Designing an antibody Fv against a bacterial thioredoxin domain-containing protein

The starting design is an antibody Fv that sits across two surface loops of a bacterial thioredoxin domain-containing protein and reaches the helices beside them. All structures and binding effects here are computed, and it would take experiments to confirm them.

Target: MAFPVLDQFRFHHVLAETPGTALVMFTSEGCGSCGHWKRVLTEYQARHPDLAIFEVDAGHDLALAREFHVFHLPALFLFHNGQFHASVQSEAHLERLRAAIAHALAQPAQEAP

Starting design: VH: EVQLQQSGAELVKAGASVKLSCPASGLDLSGHVMHWVKQRPEQGLEWIGRIDPYDGKTKFDPKFQGKATITADTSSNTAYLQLSSLTSEDTAVYYCARQADISMDYWGQGTTLTVSS VL: DIQMTQSSSSFSVSLGDRVTITCKATEDLLFFLAWYQQKPGSAPRLLISGVTTLQTGVPSRFSGSGSGKDYTLSITSLQTEDVATYYCQQNKKSPLTFGGGTKLEIK

Backbone model:
Amino acid sequence: MAFPVLDQFRFHHVLAETPGTALVMFTSEGCGSCGHWKRVLTEYQARHPDLAIFEVDAGHDLALAREFHVFHLPALFLFHNGQFHASVQSEAHLERLRAAIAHALAQPAQEAP
Amino acid sequence: EVQLQQSGAELVKAGASVKLSCPASGLDLSGHVMHWVKQRPEQGLEWIGRIDPYDGKTKFDPKFQGKATITADTSSNTAYLQLSSLTSEDTAVYYCARQADISMDYWGQGTTLTVSS
Amino acid sequence: DIQMTQSSSSFSVSLGDRVTITCKATEDLLFFLAWYQQKPGSAPRLLISGVTTLQTGVPSRFSGSGSGKDYTLSITSLQTEDVATYYCQQNKKSPLTFGGGTKLEIK
């Protein structure tokens, strides 16, 4: 299962119009764990169908990677009701990811990049 | 602790094939991309290719297309490099390496391959 | 393909020196640049990932910098255990490519 890919021209518009919680994953073709992360996120979304998931190709969209200060992959960002909410750090595991998202949503929104 | 415990040195005749192994401990291969890197005596590092053990997809430097085959066996947690039609140019140390982010953070100790005429 | 050039193949150095190793890419790498250290008879060791991120267990005298096509590894006070060959490597595009290496030798 593939996630919709956002580039610098669609990113802000699409996310601003996405209700609820959205997770954005920055990846590249050379990312060593991104294949595994996509498998985990596919299973996660099956269990949490209200979570929108988007992908950004950091190897091709350098402008977005710079805007979000990406320096490692994958990089995960959470949007809530159209607004940037948080950077998320998690192991690639269903319960760890659930806990990280729940913790981030319980905190005030971080300043957008 | 992550360890990549490569198979021992090989002495093989020109024209033959060889299969080098890279058993892993402390990680599940299905979660990480695995690379193979060649280093000829007193030479630099040369990328051969990689495998994503989750789906078995590989990528190679064009120079190694037809020379190298990379496989993984998740049940034995081992990556493999097979080299065919060996020549003296294949005499080198061969490293396997794990990648989780964008860099190779764990390396095997290397396997020395010597190709005799 | 992205070519990686380390202009110096070797440096003669003294203990305590500040050493700077450069690496030039044929394309903007963004953050897709790593540095490895290799001692004779040993596998390479990852020192720096993502241009600047020092790996666990690597002494703080090592640092990385650069942007665009030009990248630098610095050692601020050379120790005997730092005598090695250093490689840059890009992972922006396949095939992955290494620089030719820069060997540090004691004067």

Numbering is sequential along each chain rather than by an antibody scheme. Binder residues are marked VH or VL, and unmarked residues belong to the target.

The heavy chain reads the target's E29 to S33 stretch, largely through its backbone. VH R50 hydrogen-bonds to the main chain of E29, and VH Q99 and VL N91 to that of G30. VH V33 and D101 make backbone bonds with G32, as VH A100 does with S33. Nearby, VH K59 forms a salt bridge with E29 and VH Y54 rests against R39.

The light chain covers a greasier surface. VL F31 lies on the target's V70, F71 and L73, VL F32 on S28, A58, G59 and L73, and VL L30 on L62 and R66, while VL D28 pairs with the charge of R66. VH D101 and I102 also reach L73, so the two chains meet there.

With VL F31→W/K92→R, the modelled interaction gets much weaker than in the starting design. The variant has no reliable placement on the target, so its new contacts cannot be read. VL K92 only grazed the target, whereas VL F31 covered the V70, F71 and L73 patch. The larger indole may fit poorly there, though either mutation could be responsible.

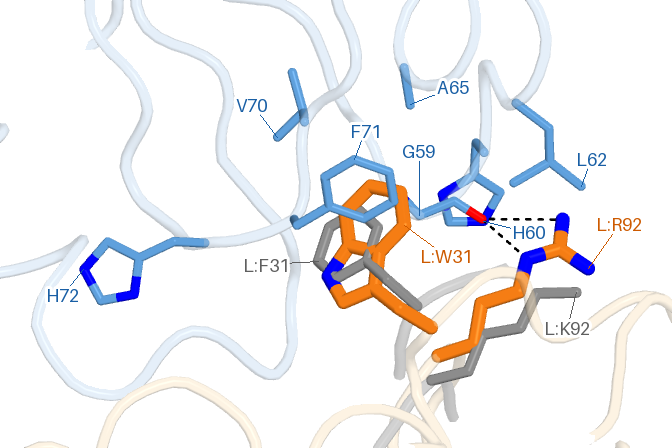
VL F31→W/K92→R near target L62, V70 and F71, with old side chains gray, new ones orange and target residues blue. Throughout, dashed lines are the polar contacts of just the one model drawn; the text goes by what most predictions agree on, which may be fewer bonds.

VH A100→G/VL L30→F weakens the modelled interaction. VL F30 keeps L62 and R66 and adds A65 and F71, but VH G100 gives up alanine's hydrogen bonds to S33 and bonds to G32 instead. Glycine may loosen CDR-H3, or the ring may crowd its neighbours. Either way, touching more of the target does not ensure a better design.

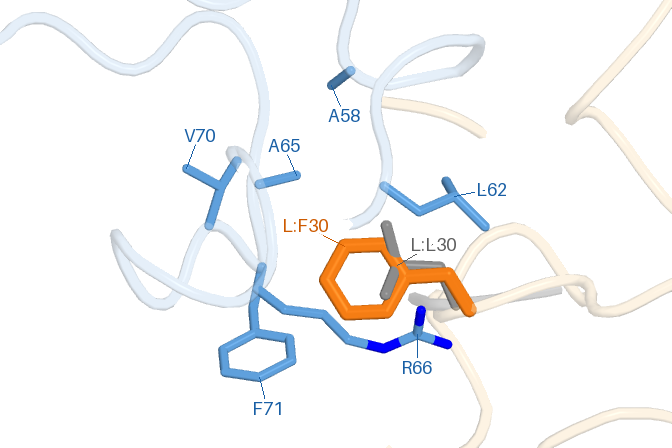
VL L30→F beside target L62, A65, R66 and F71.

The variant VL F32→M/G50→F gives a much weaker modelled interaction, and no dependable complex emerges. It replaces the flat ring lying over A58, G59 and L73 with a flexible chain, and it puts a ring where glycine just skimmed F71. Lost packing and new crowding are both plausible causes.

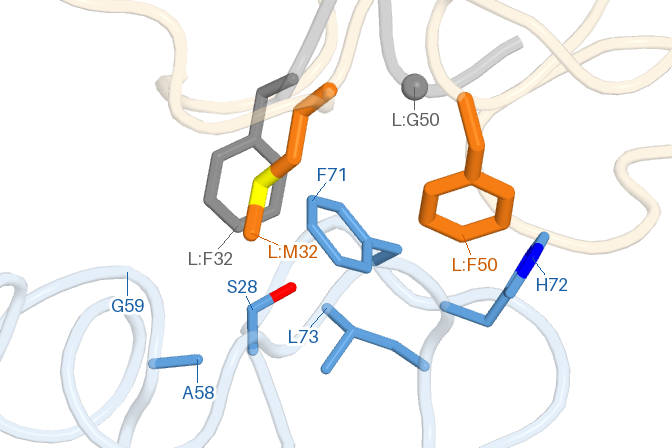
VL F32→M/G50→F with target A58, G59, F71 and L73.

After VH G31→N/VL F31→I, the modelled interaction is far weaker. VH N31 gains a hydrogen bond to H36, which glycine hardly reached. However, the shorter VL I31 holds V70 and F71 without reaching L73, and VL N91 lets go of G30. These central losses seem to outweigh the gain at the edge.

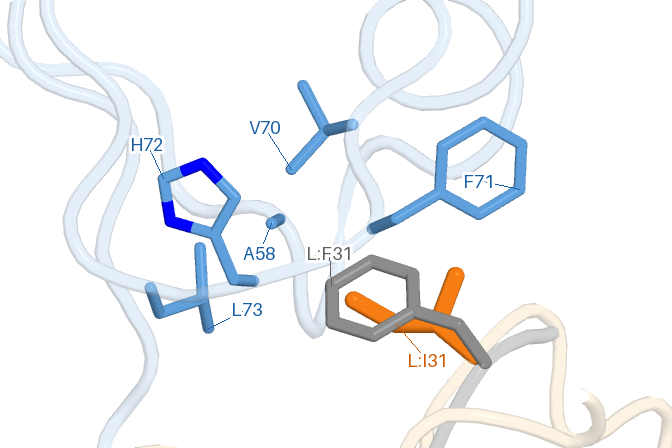
VL F31→I facing target V70, F71 and L73.

VH R50→Q/A100→H makes the modelled interaction weaker. Neither new residue keeps a lasting contact, so the bonds from VH R50 to E29 and from VH A100 to S33 both disappear. Glutamine may be too short to stand in for arginine, and histidine too bulky for a position so close to the target's backbone.

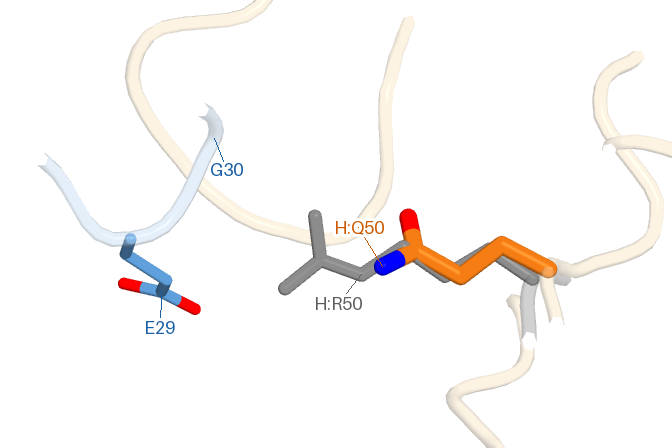
VH R50→Q near target E29 and G30.

For VH V33→T/R50→E, the modelled interaction also weakens. Threonine, much the same shape as valine, preserves the backbone bond and packing with G32. VH E50 loses the bond to E29 and brings a negative charge toward that acidic residue, which makes it the likelier culprit.

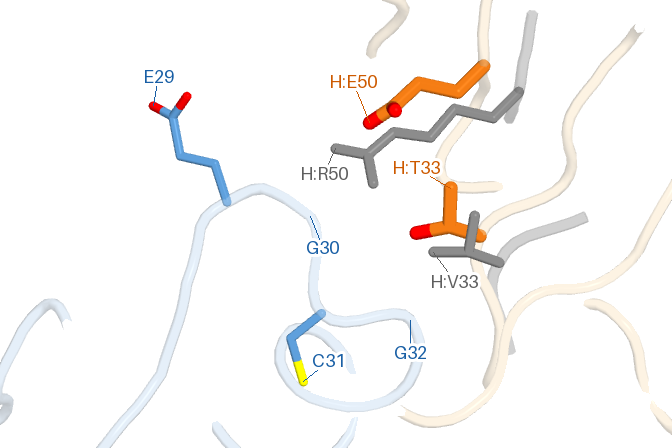
VH V33→T/R50→E along target E29 to G32.

With VH G31→R/VL L30→M, the modelled interaction gets stronger, and this variant becomes the best design so far. VH R31 lies against H36, using a long side chain to reach a helix that glycine only brushed. VL M30 keeps L62 and trades R66 for A65, while VL N91 loses its packing against G30 but retains the hydrogen bond. Either substitution could supply the gain, and both are carried forward.

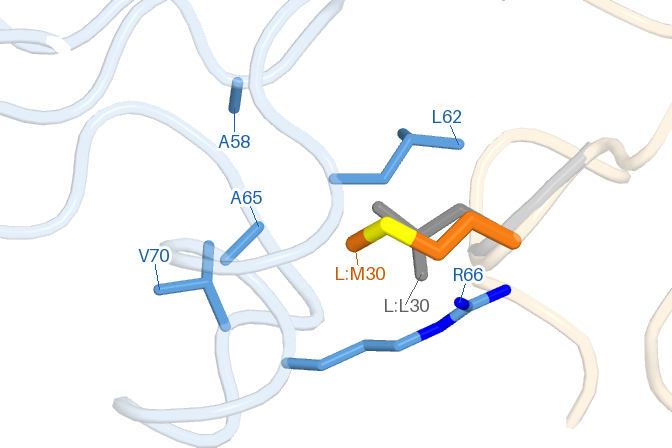
VL L30→M beside target L62, A65 and R66.

VH R31→Y/VL T53→N leaves the modelled interaction much weaker than in the best design so far. Tyrosine still rests on H36, and asparagine grazes F71 just as threonine did. The contacts do not explain the drop.

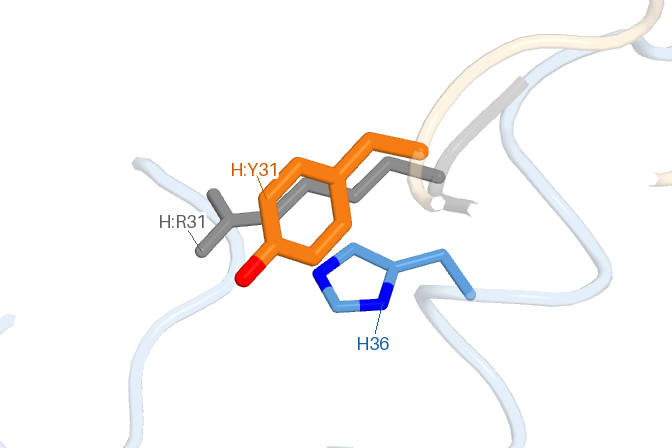
VH R31→Y next to target H36.

The CDR-H3 mutations VH D101→N/I102→T weaken the modelled interaction sharply, leaving no trustworthy binding geometry. VH D101 had linked G32, H72 and the L73 backbone, with VH I102 against the L73 side chain. Asparagine removes a charge and swaps an acceptor for a donor, and threonine is smaller and more polar than isoleucine. Modest changes like these may matter greatly at the centre of an interface.

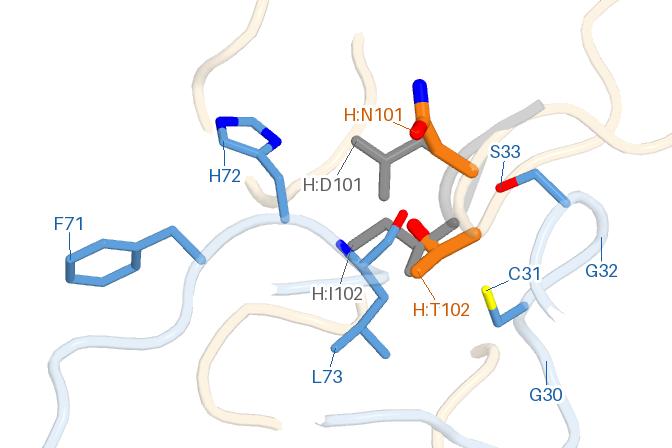
VH D101→N/I102→T with target G32, H72 and L73.

Under VL F32→V/N91→F, the modelled interaction is again much weaker and the placement of the Fv is uncertain. Valine probably cannot span the surface from S28 to L73 as phenylalanine did. At VL 91, the new ring has no polar group to take over asparagine's hydrogen bond to G30.

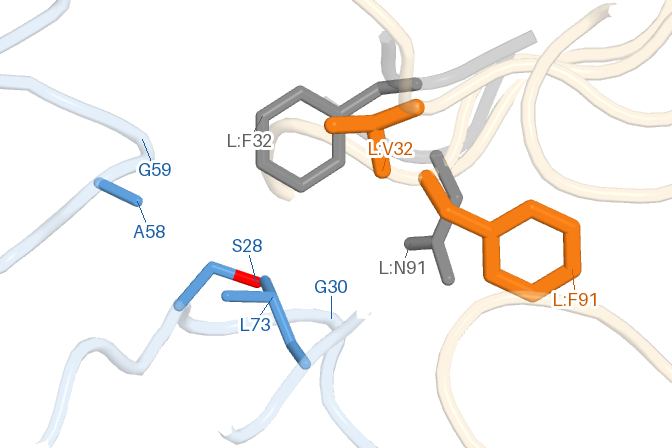
VL F32→V/N91→F with target S28, G30, A58, G59 and L73.

VH R50→H/VL G50→R produces a far weaker modelled interaction, with no settled complex to inspect. Histidine lacks the reach of the arginine that bonded to E29. The light-chain mutation puts a long, charged side chain beside the nonpolar F71, and as with the earlier phenylalanine at VL 50, there may be too little room.

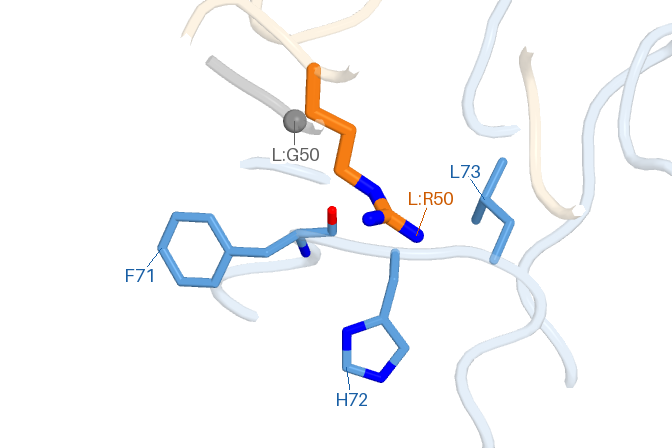
VL G50→R near target F71, H72 and L73.

With VH R31→Y/VL F31→W, the modelled interaction weakens greatly. VH Y31 stays on H36, VL W31 adds A58 and A65 to the phenylalanine's patch, and VH D101 gains a hydrogen bond to H72. Yet VH V33 loses its backbone bond to G32, and VH A100 its bonds to S33. This suggests that the larger rings shift the Fv away from a close backbone fit.

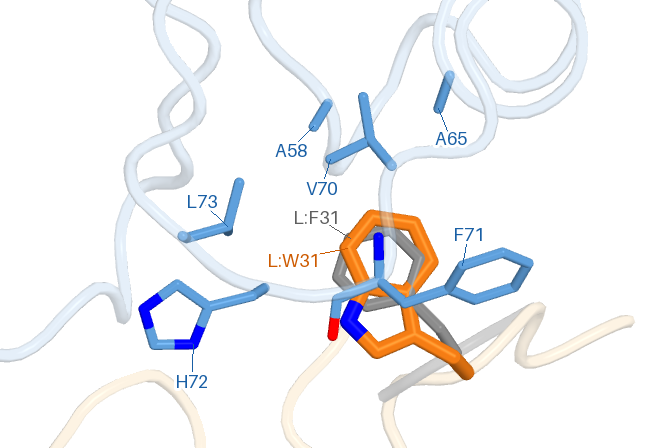
VL F31→W among target A58, A65, V70, F71 and L73.

The modelled interaction for VH R31→Q/VL F31→Y is much weaker, and the Fv finds no convincing position. Glutamine shortens and neutralises the side chain that lay on H36. Tyrosine adds only a hydroxyl, but a hydroxyl can be costly to bury in a patch as nonpolar as V70, F71 and L73.

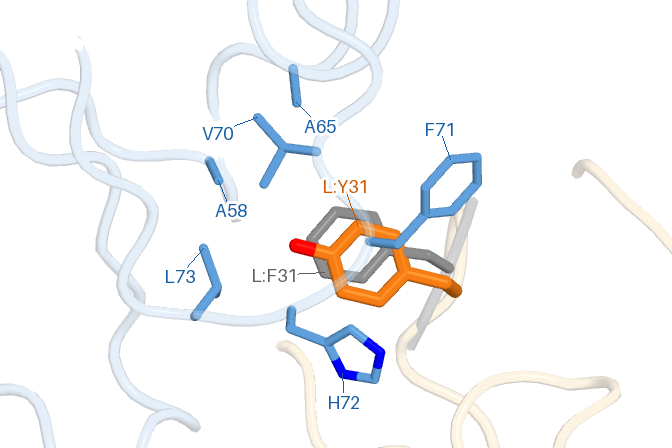
VL F31→Y facing target V70, F71 and L73.

VH S30→G/VL F31→W gives a weaker modelled interaction. In the best design so far, the backbone of VH S30 bonds to R39, and glycine loses that link. VL W31 covers the same residues as phenylalanine, while VL D28 loses its salt bridge to R66 and VL M30 leaves A65. A new bond from VH H32 to S33 apparently does not compensate. Tryptophan at VL 31 has now accompanied a setback with three different partner mutations.

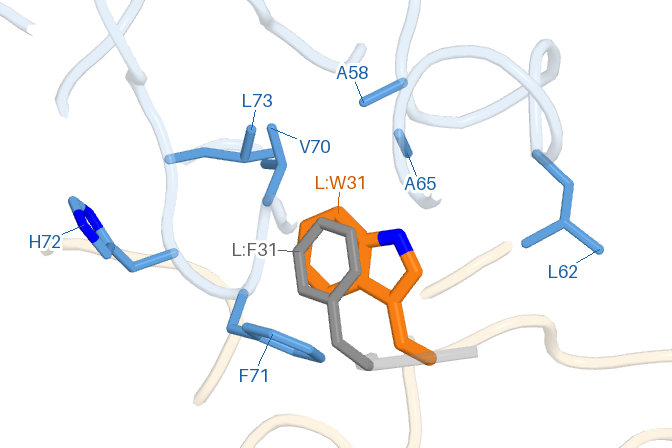
VL F31→W with target A65, V70, F71 and L73.

With VH H32→Y/VL M30→G, the modelled interaction strengthens, and both mutations enter the best design so far. VH Y32 settles against S33, which histidine scarcely met. VL G30 gives up methionine's packing with L62 and A65, but its neighbours move in: VL D28 and F32 reach L62, and VL F31 reaches A58. Removing a side chain may therefore let CDR-L1 sit closer, although the tyrosine could equally account for the gain. The improvement comes despite the loss of the bond from VH R50 to E29.

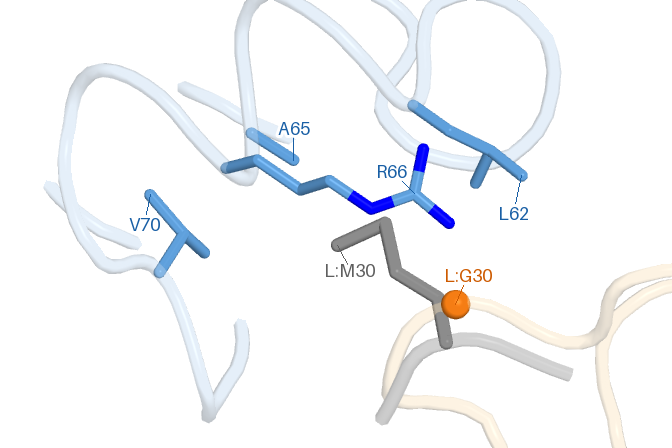
VL M30→G beside target L62, A65 and R66.

VL G30→F/F31→Y makes the modelled interaction much weaker. VL F30 spreads over L62, A65, R66, V70 and F71, taking much of the surface that VL F31 held. VL Y31 shifts toward F71 and H72 and hydrogen-bonds to the L73 backbone. VH R50 regains E29, but VH D101 and I102 lose their packing with L73, and VH S30 its bond to R39. The adjacent rings appear to rearrange the interface at the expense of CDR-H3.

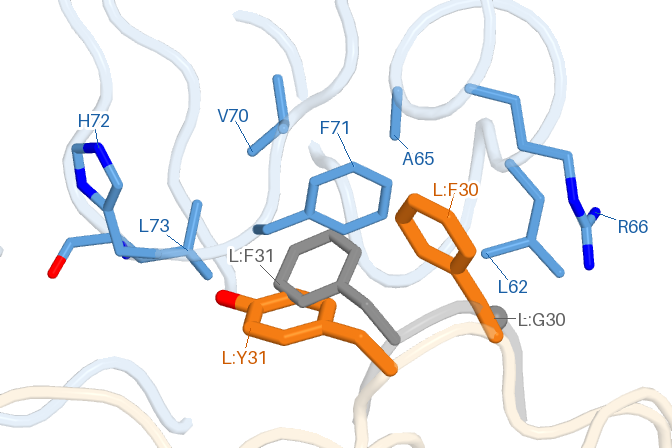
VL G30→F/F31→Y with target L62, A65, V70, F71, H72 and L73.

After VH R31→T/D101→T, the modelled interaction is far weaker. VH T31 no longer reaches H36. VH T101 still touches L73 but loses H72 and the hydrogen bonds to G32 and L73. The disruption extends through CDR-H1, where VH S30, Y32 and V33 lose contacts with R39, S33 and G32, respectively. Aspartate may help hold the whole heavy chain in register, though its effect is not isolated here.

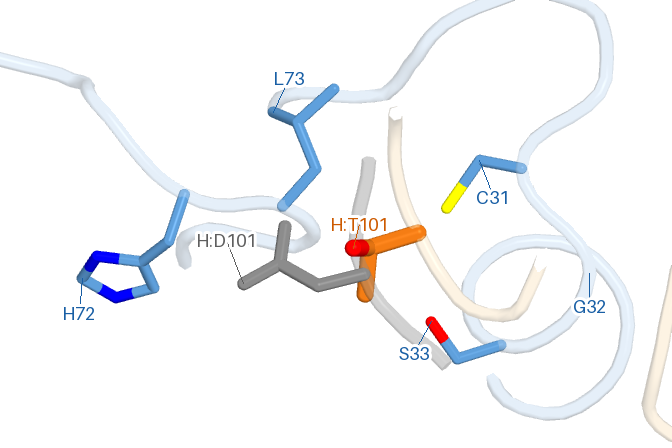
VH D101→T with target G32, H72 and L73.

The variant VH Q99→N/VL L96→V has a stronger modelled interaction and becomes the best design so far. Each side chain shrinks by one carbon. VH N99 keeps the hydrogen bond to G30 and the packing with G32, and VL 96 makes no lasting target contact before or after. Nearby, VH R50 recovers its bond to E29 and VL N91 closes in on G30. The benefit is probably indirect, with smaller side chains letting their neighbours settle around the target loop.

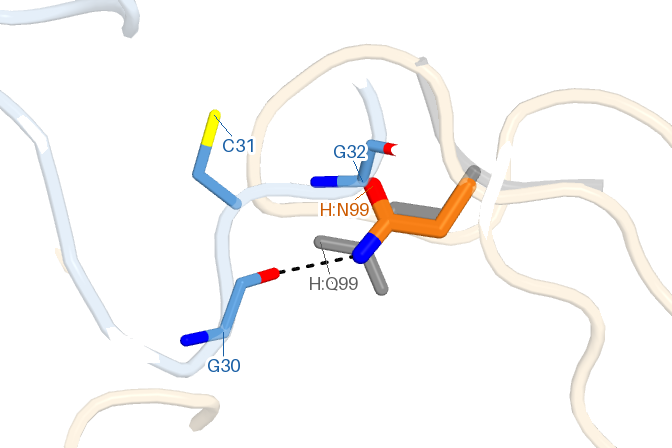
VH Q99→N beside target G30, C31 and G32.

This design is the best overall. It differs from the start by VH G31→R/H32→Y/Q99→N and VL L30→G/L96→V, its interface is modelled with confidence, and its predicted interaction is much stronger than that of the starting design.

Final design: VH: EVQLQQSGAELVKAGASVKLSCPASGLDLSRYVMHWVKQRPEQGLEWIGRIDPYDGKTKFDPKFQGKATITADTSSNTAYLQLSSLTSEDTAVYYCARNADISMDYWGQGTTLTVSS VL: DIQMTQSSSSFSVSLGDRVTITCKATEDLGFFLAWYQQKPGSAPRLLISGVTTLQTGVPSRFSGSGSGKDYTLSITSLQTEDVATYYCQQNKKSPVTFGGGTKLEIK

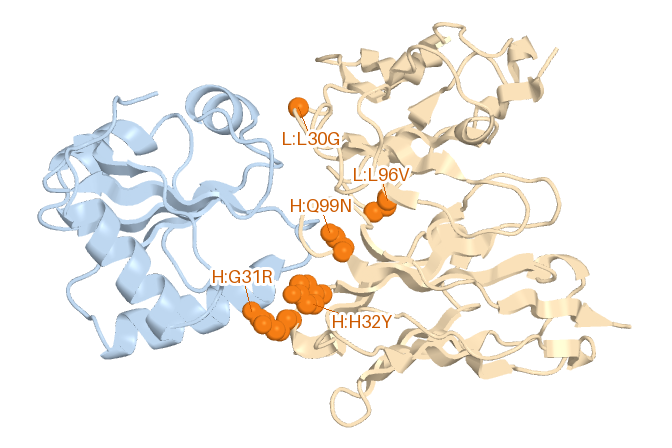
The whole final complex, with the target pale blue, the binder pale orange and side chains that differ from the start as orange spheres.

The predictions favor a binder that follows the target's E29 to S33 backbone closely and covers the nonpolar surface around L73. Along that backbone, they favor compact residues at VH V33 and A100, amides at VH N99 and VL N91 for G30, and the positive side chains of VH R50 and K59 toward E29. VH D101 bridges the two target loops, with the hydrophobic VH I102 beside it. Phenylalanine is preferred at both VL 31 and VL 32, since every variant that replaces either has a weaker modelled interaction.

At the edges, the favored residues are arginine at VH 31 against H36, tyrosine at VH 32 against S33, and aspartate at VL 28 opposite R66. Small residues suit VL 30 and VL 50, and valine suits VL 96. Because the mutations come in pairs, these preferences for single positions remain inferences. The predictions argue against a ring at VL 30, bulk at VL 50, a shorter or acidic residue at VH 50, and extra side-chain contact bought at the cost of the backbone bonds to G32 and S33.